Nanobody mutations against a site-specific integrase, worked as problems

The target is a site-specific integrase from Gammaproteobacteria, or possibly one domain of it. Enzymes of this family cut and rejoin DNA at particular sequences.

Target sequence: MSKSPFIESIRNVLRTKRYSLKTEKAYLYWVRKFIYFHQKRHPAQLREAAIEQFLTHLAVEAKVSPLTQNQALCALIFMYRHVLNVELEHMQFQFAKTPK

The binder is a nanobody, a single antibody domain that grips mainly through three loops, CDR1 to CDR3. Residues are numbered sequentially along each chain.

Starting binder: QVQLVEYGGGSVQAGGYLRLSCVASGSIDDDYLMGWYRQAPGKERELVASILFKVITLYADSVKGRFTISRDNAKNTVYLQMNSLKPEDTAVYYCAALLMMNLGLLYWGQGTQVTVSS

Folding the sequences together gives this model.
Amino acid sequence: MSKSPFIESIRNVLRTKRYSLKTEKAYLYWVRKFIYFHQKRHPAQLREAAIEQFLTHLAVEAKVSPLTQNQALCALIFMYRHVLNVELEHMQFQFAKTPK
Amino acid sequence: QVQLVEYGGGSVQAGGYLRLSCVASGSIDDDYLMGWYRQAPGKERELVASILFKVITLYADSVKGRFTISRDNAKNTVYLQMNSLKPEDTAVYYCAALLMMNLGLLYWGQGTQVTVSS
Repeated sequence: MSKSPFIESIRNVLRTKRYSLKTEKAYLYWVRKFIYFHQKRHPAQLREAAIEQFLTHLAVEAKVSPLTQNQALCALIFMYRHVLNVELEHMQFQFAKTPK
Repeated sequence: QVQLVEYGGGSVQAGGYLRLSCVASGSIDDDYLMGWYRQAPGKERELVASILFKVITLYADSVKGRFTISRDNAKNTVYLQMNSLKPEDTAVYYCAALLMMNLGLLYWGQGTQVTVSS
């Protein structure tokens, strides 16, 4: 599978900022999941509503833990703020609950 | 290592207000996702509000418009202003810090009780 130039740019920014390797892997995982969820659209074409939809999907349909949803949130906010240089503001999404 | 201590809990009448503070013993900066959670008896712990970079704020629907999260990194403190309190807000409130640079580092405070009487 060919490496996306966009994914490599995210990896380079994470490494420049000295993020841990474990966090780098988690962030790239969530970025790829986000892109796939939105039918492989480039994140530069997406904004807060797309993030809200994905995070709500994680909570409601995938039923991830609150910690997992927070990790996805961190990954996406990092990408938009530090890689795409987009200022994100108030967002609203369904919060994940601890599984029974 | 960060240790978090919550202050400002107590008992108030419905319609009242409280301000919670979360003081960190270690330095916190913009690379921490700071949040307030609450847990009512017999219920799961839920996220109430979170803040990243002082300007990216998120609120649960049940508190939006009534609660405001803010942070003062110079004082290593995160605040939760709680207005128009309802009996349903009764819970133990916990401060949490998640380090963006290392997602394995999640710190919790001991919690502070908030009780809202009708």

The structures are computed, not measured, and so are the outcomes: each effect comes from comparing the interface scores a structure prediction model gives. Whether any design really binds is unknown.

In the starting model, CDR2 does much of the work. Its Leu52, Phe53 and Ile56 lie against the target's Ile77, Leu58 sits among the target's Leu73, Met91 and Phe93, and Thr57 hydrogen-bonds to the target's His90. Leu33 in CDR1 meets the target's Asn70 and Cys74. In CDR3, Met100, Met101 and Leu103 reach the target's first helix and the loop before it, partly through backbone hydrogen bonds. The framework adds Leu47 against the target's Phe95 and Lys64 bonded to its Gln92. This design is the first reference, and each round mutates the reference of the moment.

1. Problem: Do Leu33Pro, Leu52Ile and Met101Leu together make this binder stickier to the target?

Solution: No, less sticky, by prediction, and the reference stays. Leu33 touches the target's Asn70 and Cys74, Leu52 its Ile77, and Met101 its Tyr19, with backbone hydrogen bonds to Ser20 and Thr23. The model places none of the three replacements with confidence. Proline's rigidity may disturb CDR1, but the round cannot divide the blame.

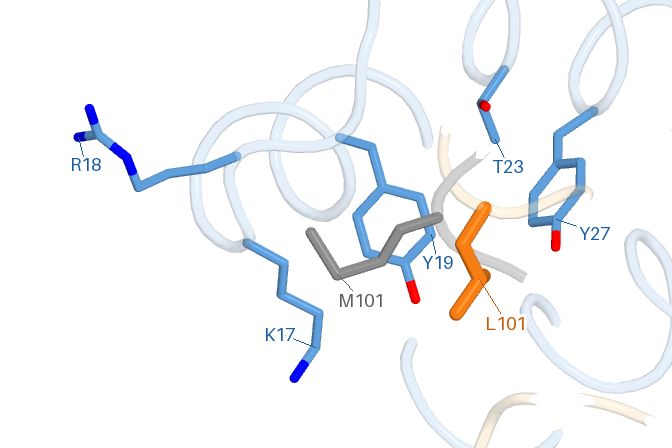
Close-up of Met101Leu, with the old side chain in gray, the new one in orange and the target's residues, including Tyr19, Thr23 and Tyr27, in blue. Dashes in these pictures mark polar contacts in a single prediction; a bond that most other predictions lack is treated as absent in the text.

2. Problem: Relative to the reference, would Ile56Phe, Leu58Phe and Met101Arg be expected to raise or lower binding?

Solution: Raise it, most likely, and by a large margin, so this triple mutant becomes the reference. In CDR2, Phe56 keeps the target's Ile77 and adds Leu88, while Phe58 keeps Leu73, Met91 and Phe93 and adds Phe95. Arg101 in CDR3 repeats the contacts of Met101. Larger aromatic rings probably suit this greasy surface, though the three mutations are not separated.

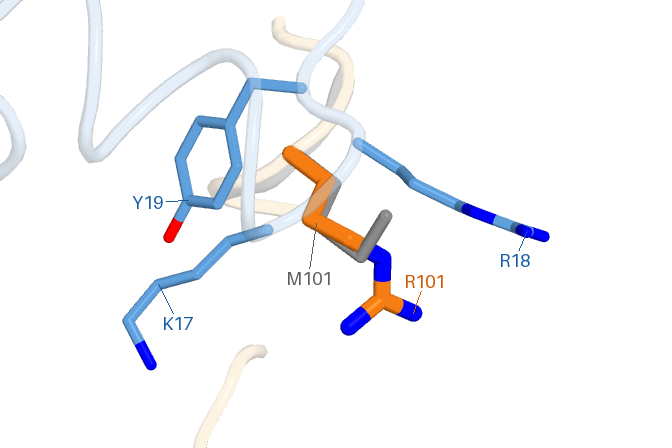
Close-up of Met101Arg beside the target's Lys17, Arg18 and Tyr19.

3. Problem: Does the Phe53Tyr variant gain or lose affinity for the target compared with the reference?

Solution: It is predicted to gain affinity, by a clear step, and becomes the reference. Residue 53, in CDR2, keeps its contacts with the target's Ile77 and Arg81 and adds a hydrogen bond to His82. Tyrosine keeps the aromatic ring and brings a polar hydroxyl, which likely helps at this mixed spot.

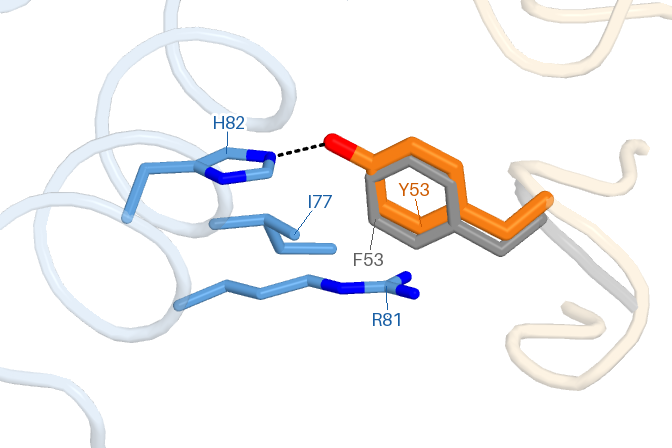
Close-up of Phe53Tyr beside the target's Ile77, Arg81 and His82.

4. Problem: Do Tyr53Asp, Phe58Leu and Tyr59His together make this binder stickier?

Solution: No, much less sticky, the model predicts, and the reference stays. All three sit in CDR2. Asp53 forms a salt bridge with the target's Arg81 but gives up Ile77 and His82. Leu58 loses Phe95, and His59 keeps only a faint touch on Phe95 where Tyr59 also brushed Phe93. Contacts from Leu33 and Leu52 vanish too. One salt bridge probably cannot repay so much lost hydrophobic contact, but no single mutation can be blamed.

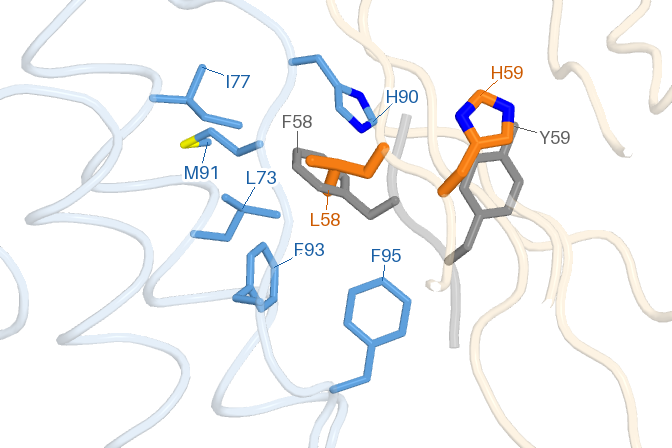
Close-up of Phe58Leu and Tyr59His, with target residues including Leu73, Met91, Phe93 and Phe95.

5. Problem: Relative to the reference, would Phe58Leu alone be expected to raise or lower binding?

Solution: Lower it, most likely, and by a lot, so the reference is unchanged. Phe58 nestles among the target's Leu73, Met91, Phe93 and Phe95, while Leu58 holds only the two phenylalanines. Elsewhere, Val55 gains contacts with His90, but framework contacts with Thr98 disappear, as does Leu98 against Leu67. A smaller side chain without a ring likely covers this pocket less well.

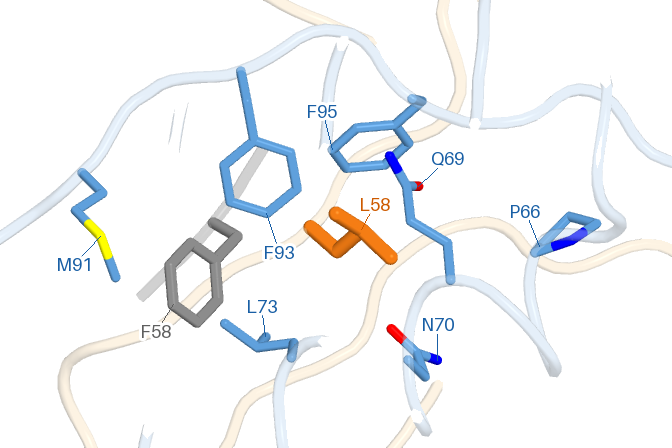
Close-up of Phe58Leu, with target residues including Leu73, Met91, Phe93 and Phe95.

6. Problem: Does the Tyr59Asn variant gain or lose affinity compared with the reference?

Solution: It is predicted to lose a great deal, and the reference stands. Tyr59, at the end of CDR2, only grazes the target's Phe93 and Phe95, and Asn59 grazes Phe95 alone. Swapping an aromatic ring for a small polar group beside two phenylalanines is probably unfavorable, yet such light contacts do not fully explain so large a drop.

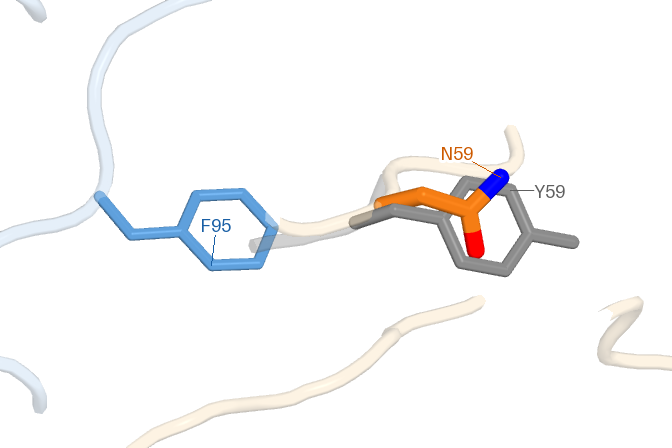
Close-up of Tyr59Asn beside the target's Phe95.

7. Problem: Do Leu98His, Met100Tyr and Leu103Met, all in CDR3, make this binder stickier?

Solution: No, less sticky, by prediction, and the reference is kept. Tyr100 actually gathers contacts, touching the target's Tyr27, Asn70, Gln71 and Cys74 and hydrogen-bonding to the backbone of Gln71. But His98 hardly meets Leu67, and Met103 abandons Thr23, Tyr27 and Gln71 for a faint touch on Lys22. The losses at 98 and 103 may outweigh the gains at 100, though the mutations are not tested apart.

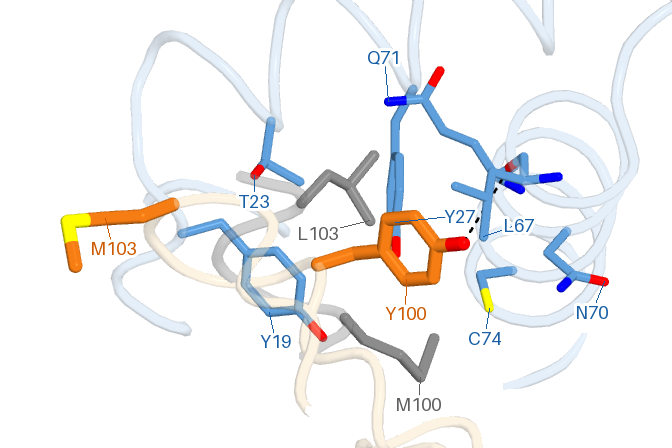
Close-up of Met100Tyr and Leu103Met, with target residues including Thr23, Tyr27, Asn70, Gln71 and Cys74.

8. Problem: Relative to the reference, would Tyr53His be expected to raise or lower binding?

Solution: Lower it, most likely, and sharply, leaving the reference in place. His53 still contacts the target's Arg81 and now hydrogen-bonds to it, but the contacts of Tyr53 with Ile77 and His82 are gone. The smaller, more polar ring is probably a poorer partner for hydrophobic Ile77.

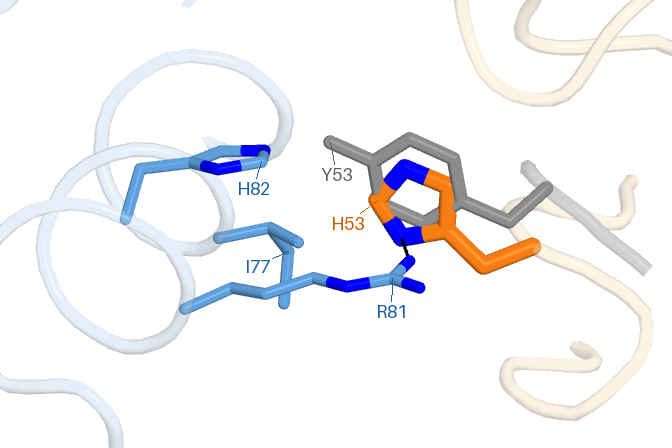
Close-up of Tyr53His beside the target's Ile77, Arg81 and His82.

9. Problem: Does the Tyr59Lys variant gain or lose affinity compared with the reference?

Solution: It is predicted to lose affinity, plainly though less drastically than Tyr59Asn, and the reference stays. Lys59 grazes the target's Phe95 and no longer reaches Phe93. Losing the aromatic ring beside these phenylalanines is again a likely cost.

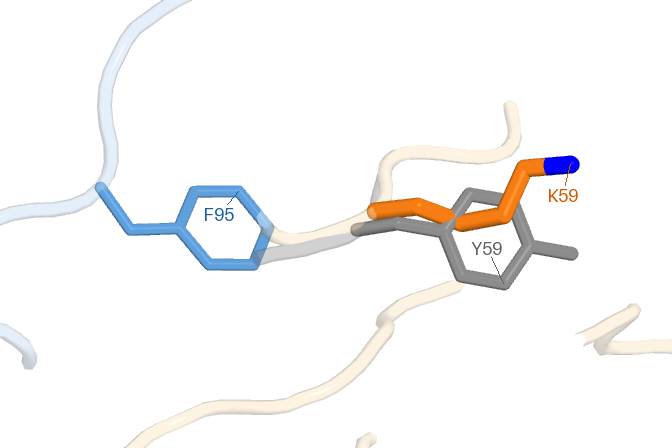
Close-up of Tyr59Lys beside the target's Phe95.

10. Problem: Does Leu52Phe make this binder stickier?

Solution: No, far less sticky, according to the model, and the reference is unchanged. Leu52, in CDR2, rests against the target's Ile77, whereas Phe52 has no placement the model trusts. The bulkier ring may simply not fit here, even though it is hydrophobic.

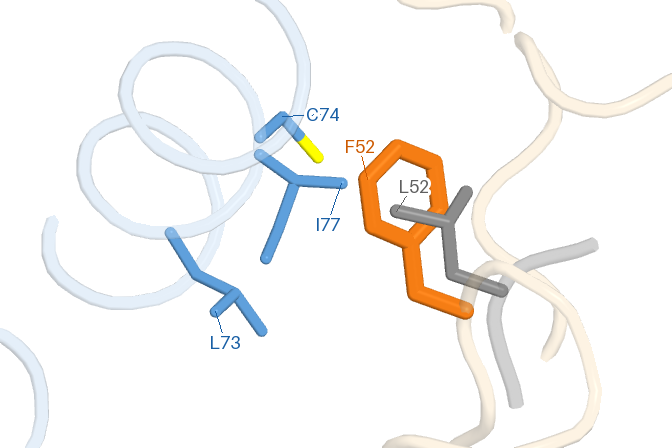
Close-up of Leu52Phe beside the target's Leu73, Cys74 and Ile77.

11. Problem: Relative to the reference, would Thr57Ile, Phe58Pro and Tyr59Arg be expected to raise or lower binding?

Solution: Lower it, most likely, and heavily, so the reference stays. Thr57, which by now only skims the target's His90 and Met91, becomes an isoleucine lying on Leu73, Phe93 and Phe95. Arg59 rests on Phe95. Pro58, however, meets only Gln92, and Phe56 swaps Ile77 and Leu88 for His90. Losing the ring at 58 probably hurts, but the three mutations cannot be disentangled.

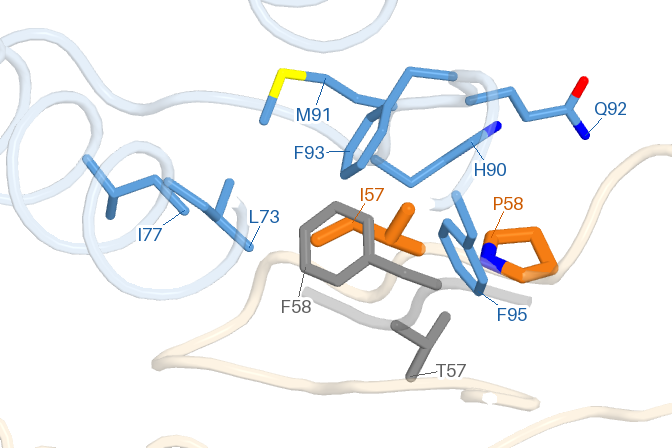
Close-up of Thr57Ile and Phe58Pro, with target residues including Leu73, Gln92, Phe93 and Phe95.

12. Problem: Does the Tyr53Leu variant gain or lose affinity compared with the reference?

Solution: It is predicted to lose a large amount, and the reference stands. Tyr53 contacts the target's Ile77 and Arg81 and hydrogen-bonds to His82, while the model cannot place Leu53 confidently. Leucine is hydrophobic but has neither ring nor hydroxyl, which likely matters here.

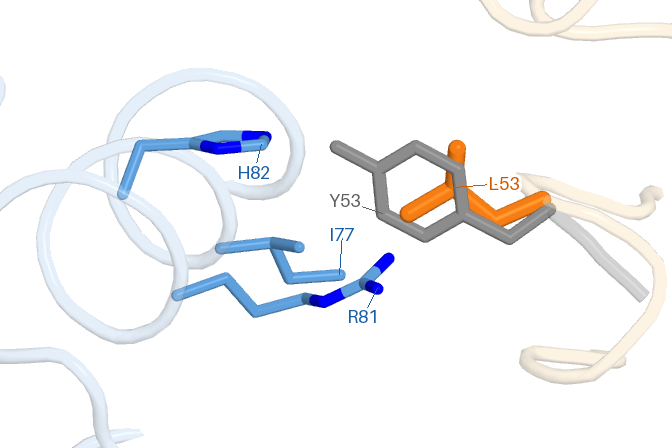
Close-up of Tyr53Leu beside the target's Ile77, Arg81 and His82.

13. Problem: Does Tyr59Glu make this binder stickier?

Solution: No, much less sticky, by prediction, and the reference is kept. Glu59 has only a slight touch on the target's Phe95, without the brush against Phe93. A negative charge is probably a poor neighbor for aromatic rings, and the ring of Tyr59 is lost as well.

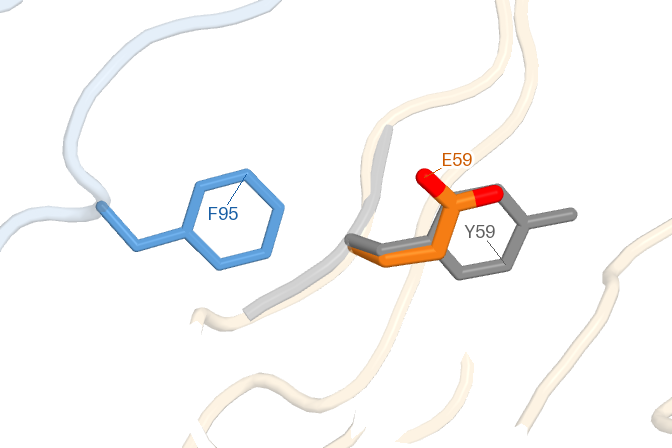
Close-up of Tyr59Glu beside the target's Phe95.

14. Problem: Relative to the reference, would Leu52Gln be expected to raise or lower binding?

Solution: Lower it, most likely, and by a wide margin, so the reference remains. Leu52 covers the target's Ile77, and Gln52 finds no reliable position. A polar side chain likely suits this hydrophobic contact badly.

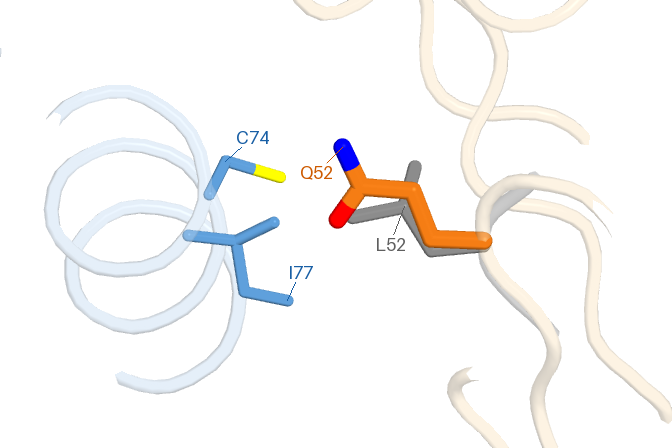
Close-up of Leu52Gln beside the target's Cys74 and Ile77.

15. Problem: Does the variant carrying Leu33Met, Phe58Tyr and Leu98Phe gain or lose affinity compared with the reference?

Solution: It is predicted to lose a great deal, and the reference stays. Leu33 touches the target's Asn70 and Cys74, Phe58 its Leu73, Met91, Phe93 and Phe95, and Leu98 its Leu67. None of the replacements is placed with confidence. Tyrosine's hydroxyl may be unwelcome in the greasy pocket at 58, but nothing here isolates it.

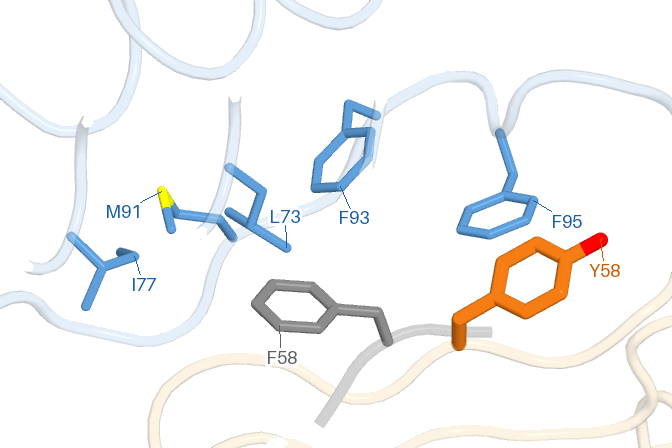
Close-up of Phe58Tyr beside the target's Leu73, Ile77, Met91, Phe93 and Phe95.

16. Problem: Does Thr57Lys make this binder stickier?

Solution: Yes, stickier, the model predicts, by a clear step, and this variant becomes the reference. Thr57 merely skims the target's His90 and Met91, and Lys57 skims Met91 alone. The contacts do not explain the gain.

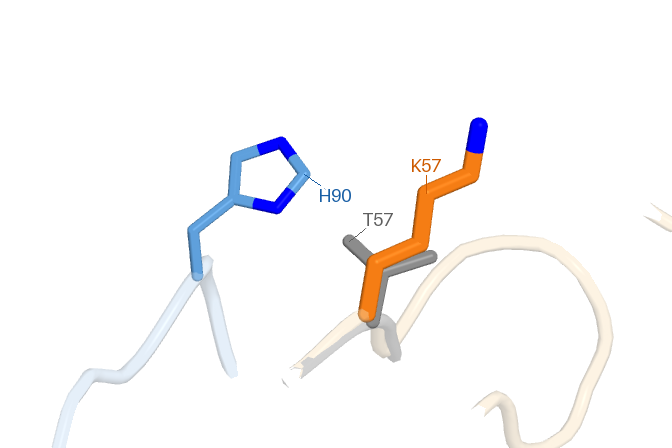
Close-up of Thr57Lys beside the target's His90.

The last reference is the overall best, predicted to bind far better than the start. It carries Phe53Tyr, Ile56Phe, Thr57Lys, Leu58Phe and Met101Arg.

Final binder: QVQLVEYGGGSVQAGGYLRLSCVASGSIDDDYLMGWYRQAPGKERELVASILYKVFKFYADSVKGRFTISRDNAKNTVYLQMNSLKPEDTAVYYCAALLMRNLGLLYWGQGTQVTVSS

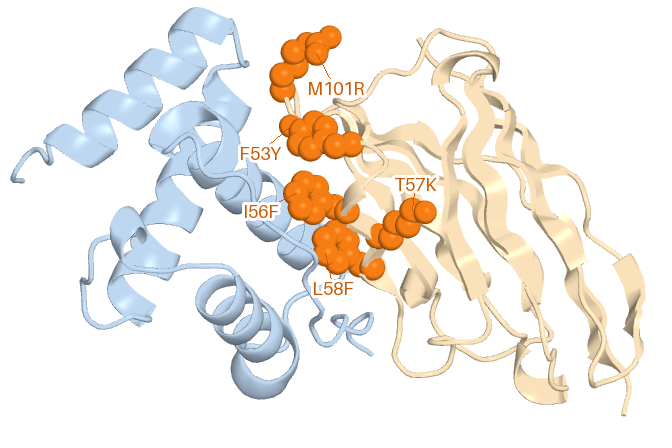
The whole final complex, with the target in pale blue, the binder in pale orange and the side chains that differ from the start as orange spheres.

What does this target want from a binder? The predictions favor a hydrophobic, largely aromatic CDR2 laid over the target's Ile77, Leu73, Met91, Phe93 and Phe95.

Position 58 wants phenylalanine: leucine alone costs a lot, and tyrosine and proline appear only in losing combinations. Position 53 favors tyrosine over phenylalanine, histidine and leucine. Its hydrogen bond to His82 is absent from the final model, so that part of the explanation is tentative. Position 52 wants leucine, with phenylalanine and glutamine both costly. Position 59 should stay tyrosine, since asparagine, lysine and glutamate all weaken predicted binding despite its light contacts. Lysine helps at 57, for reasons the contacts do not show.

Other lessons are looser. Phe56 and Arg101 arrived together with Phe58, so their own shares are unknown. Leucines at 33, 98 and 103 make hydrophobic contacts worth keeping, but their replacements were tried only in groups. In CDR3, backbone hydrogen bonds from 100, 101 and 103 to the target's Tyr27, Ser20 and Thr23 also hold the interface.

Above all, avoid trading hydrophobic cover in CDR2 for a lone polar or charged contact: His53 gained a hydrogen bond to Arg81 and was still predicted to bind far less well.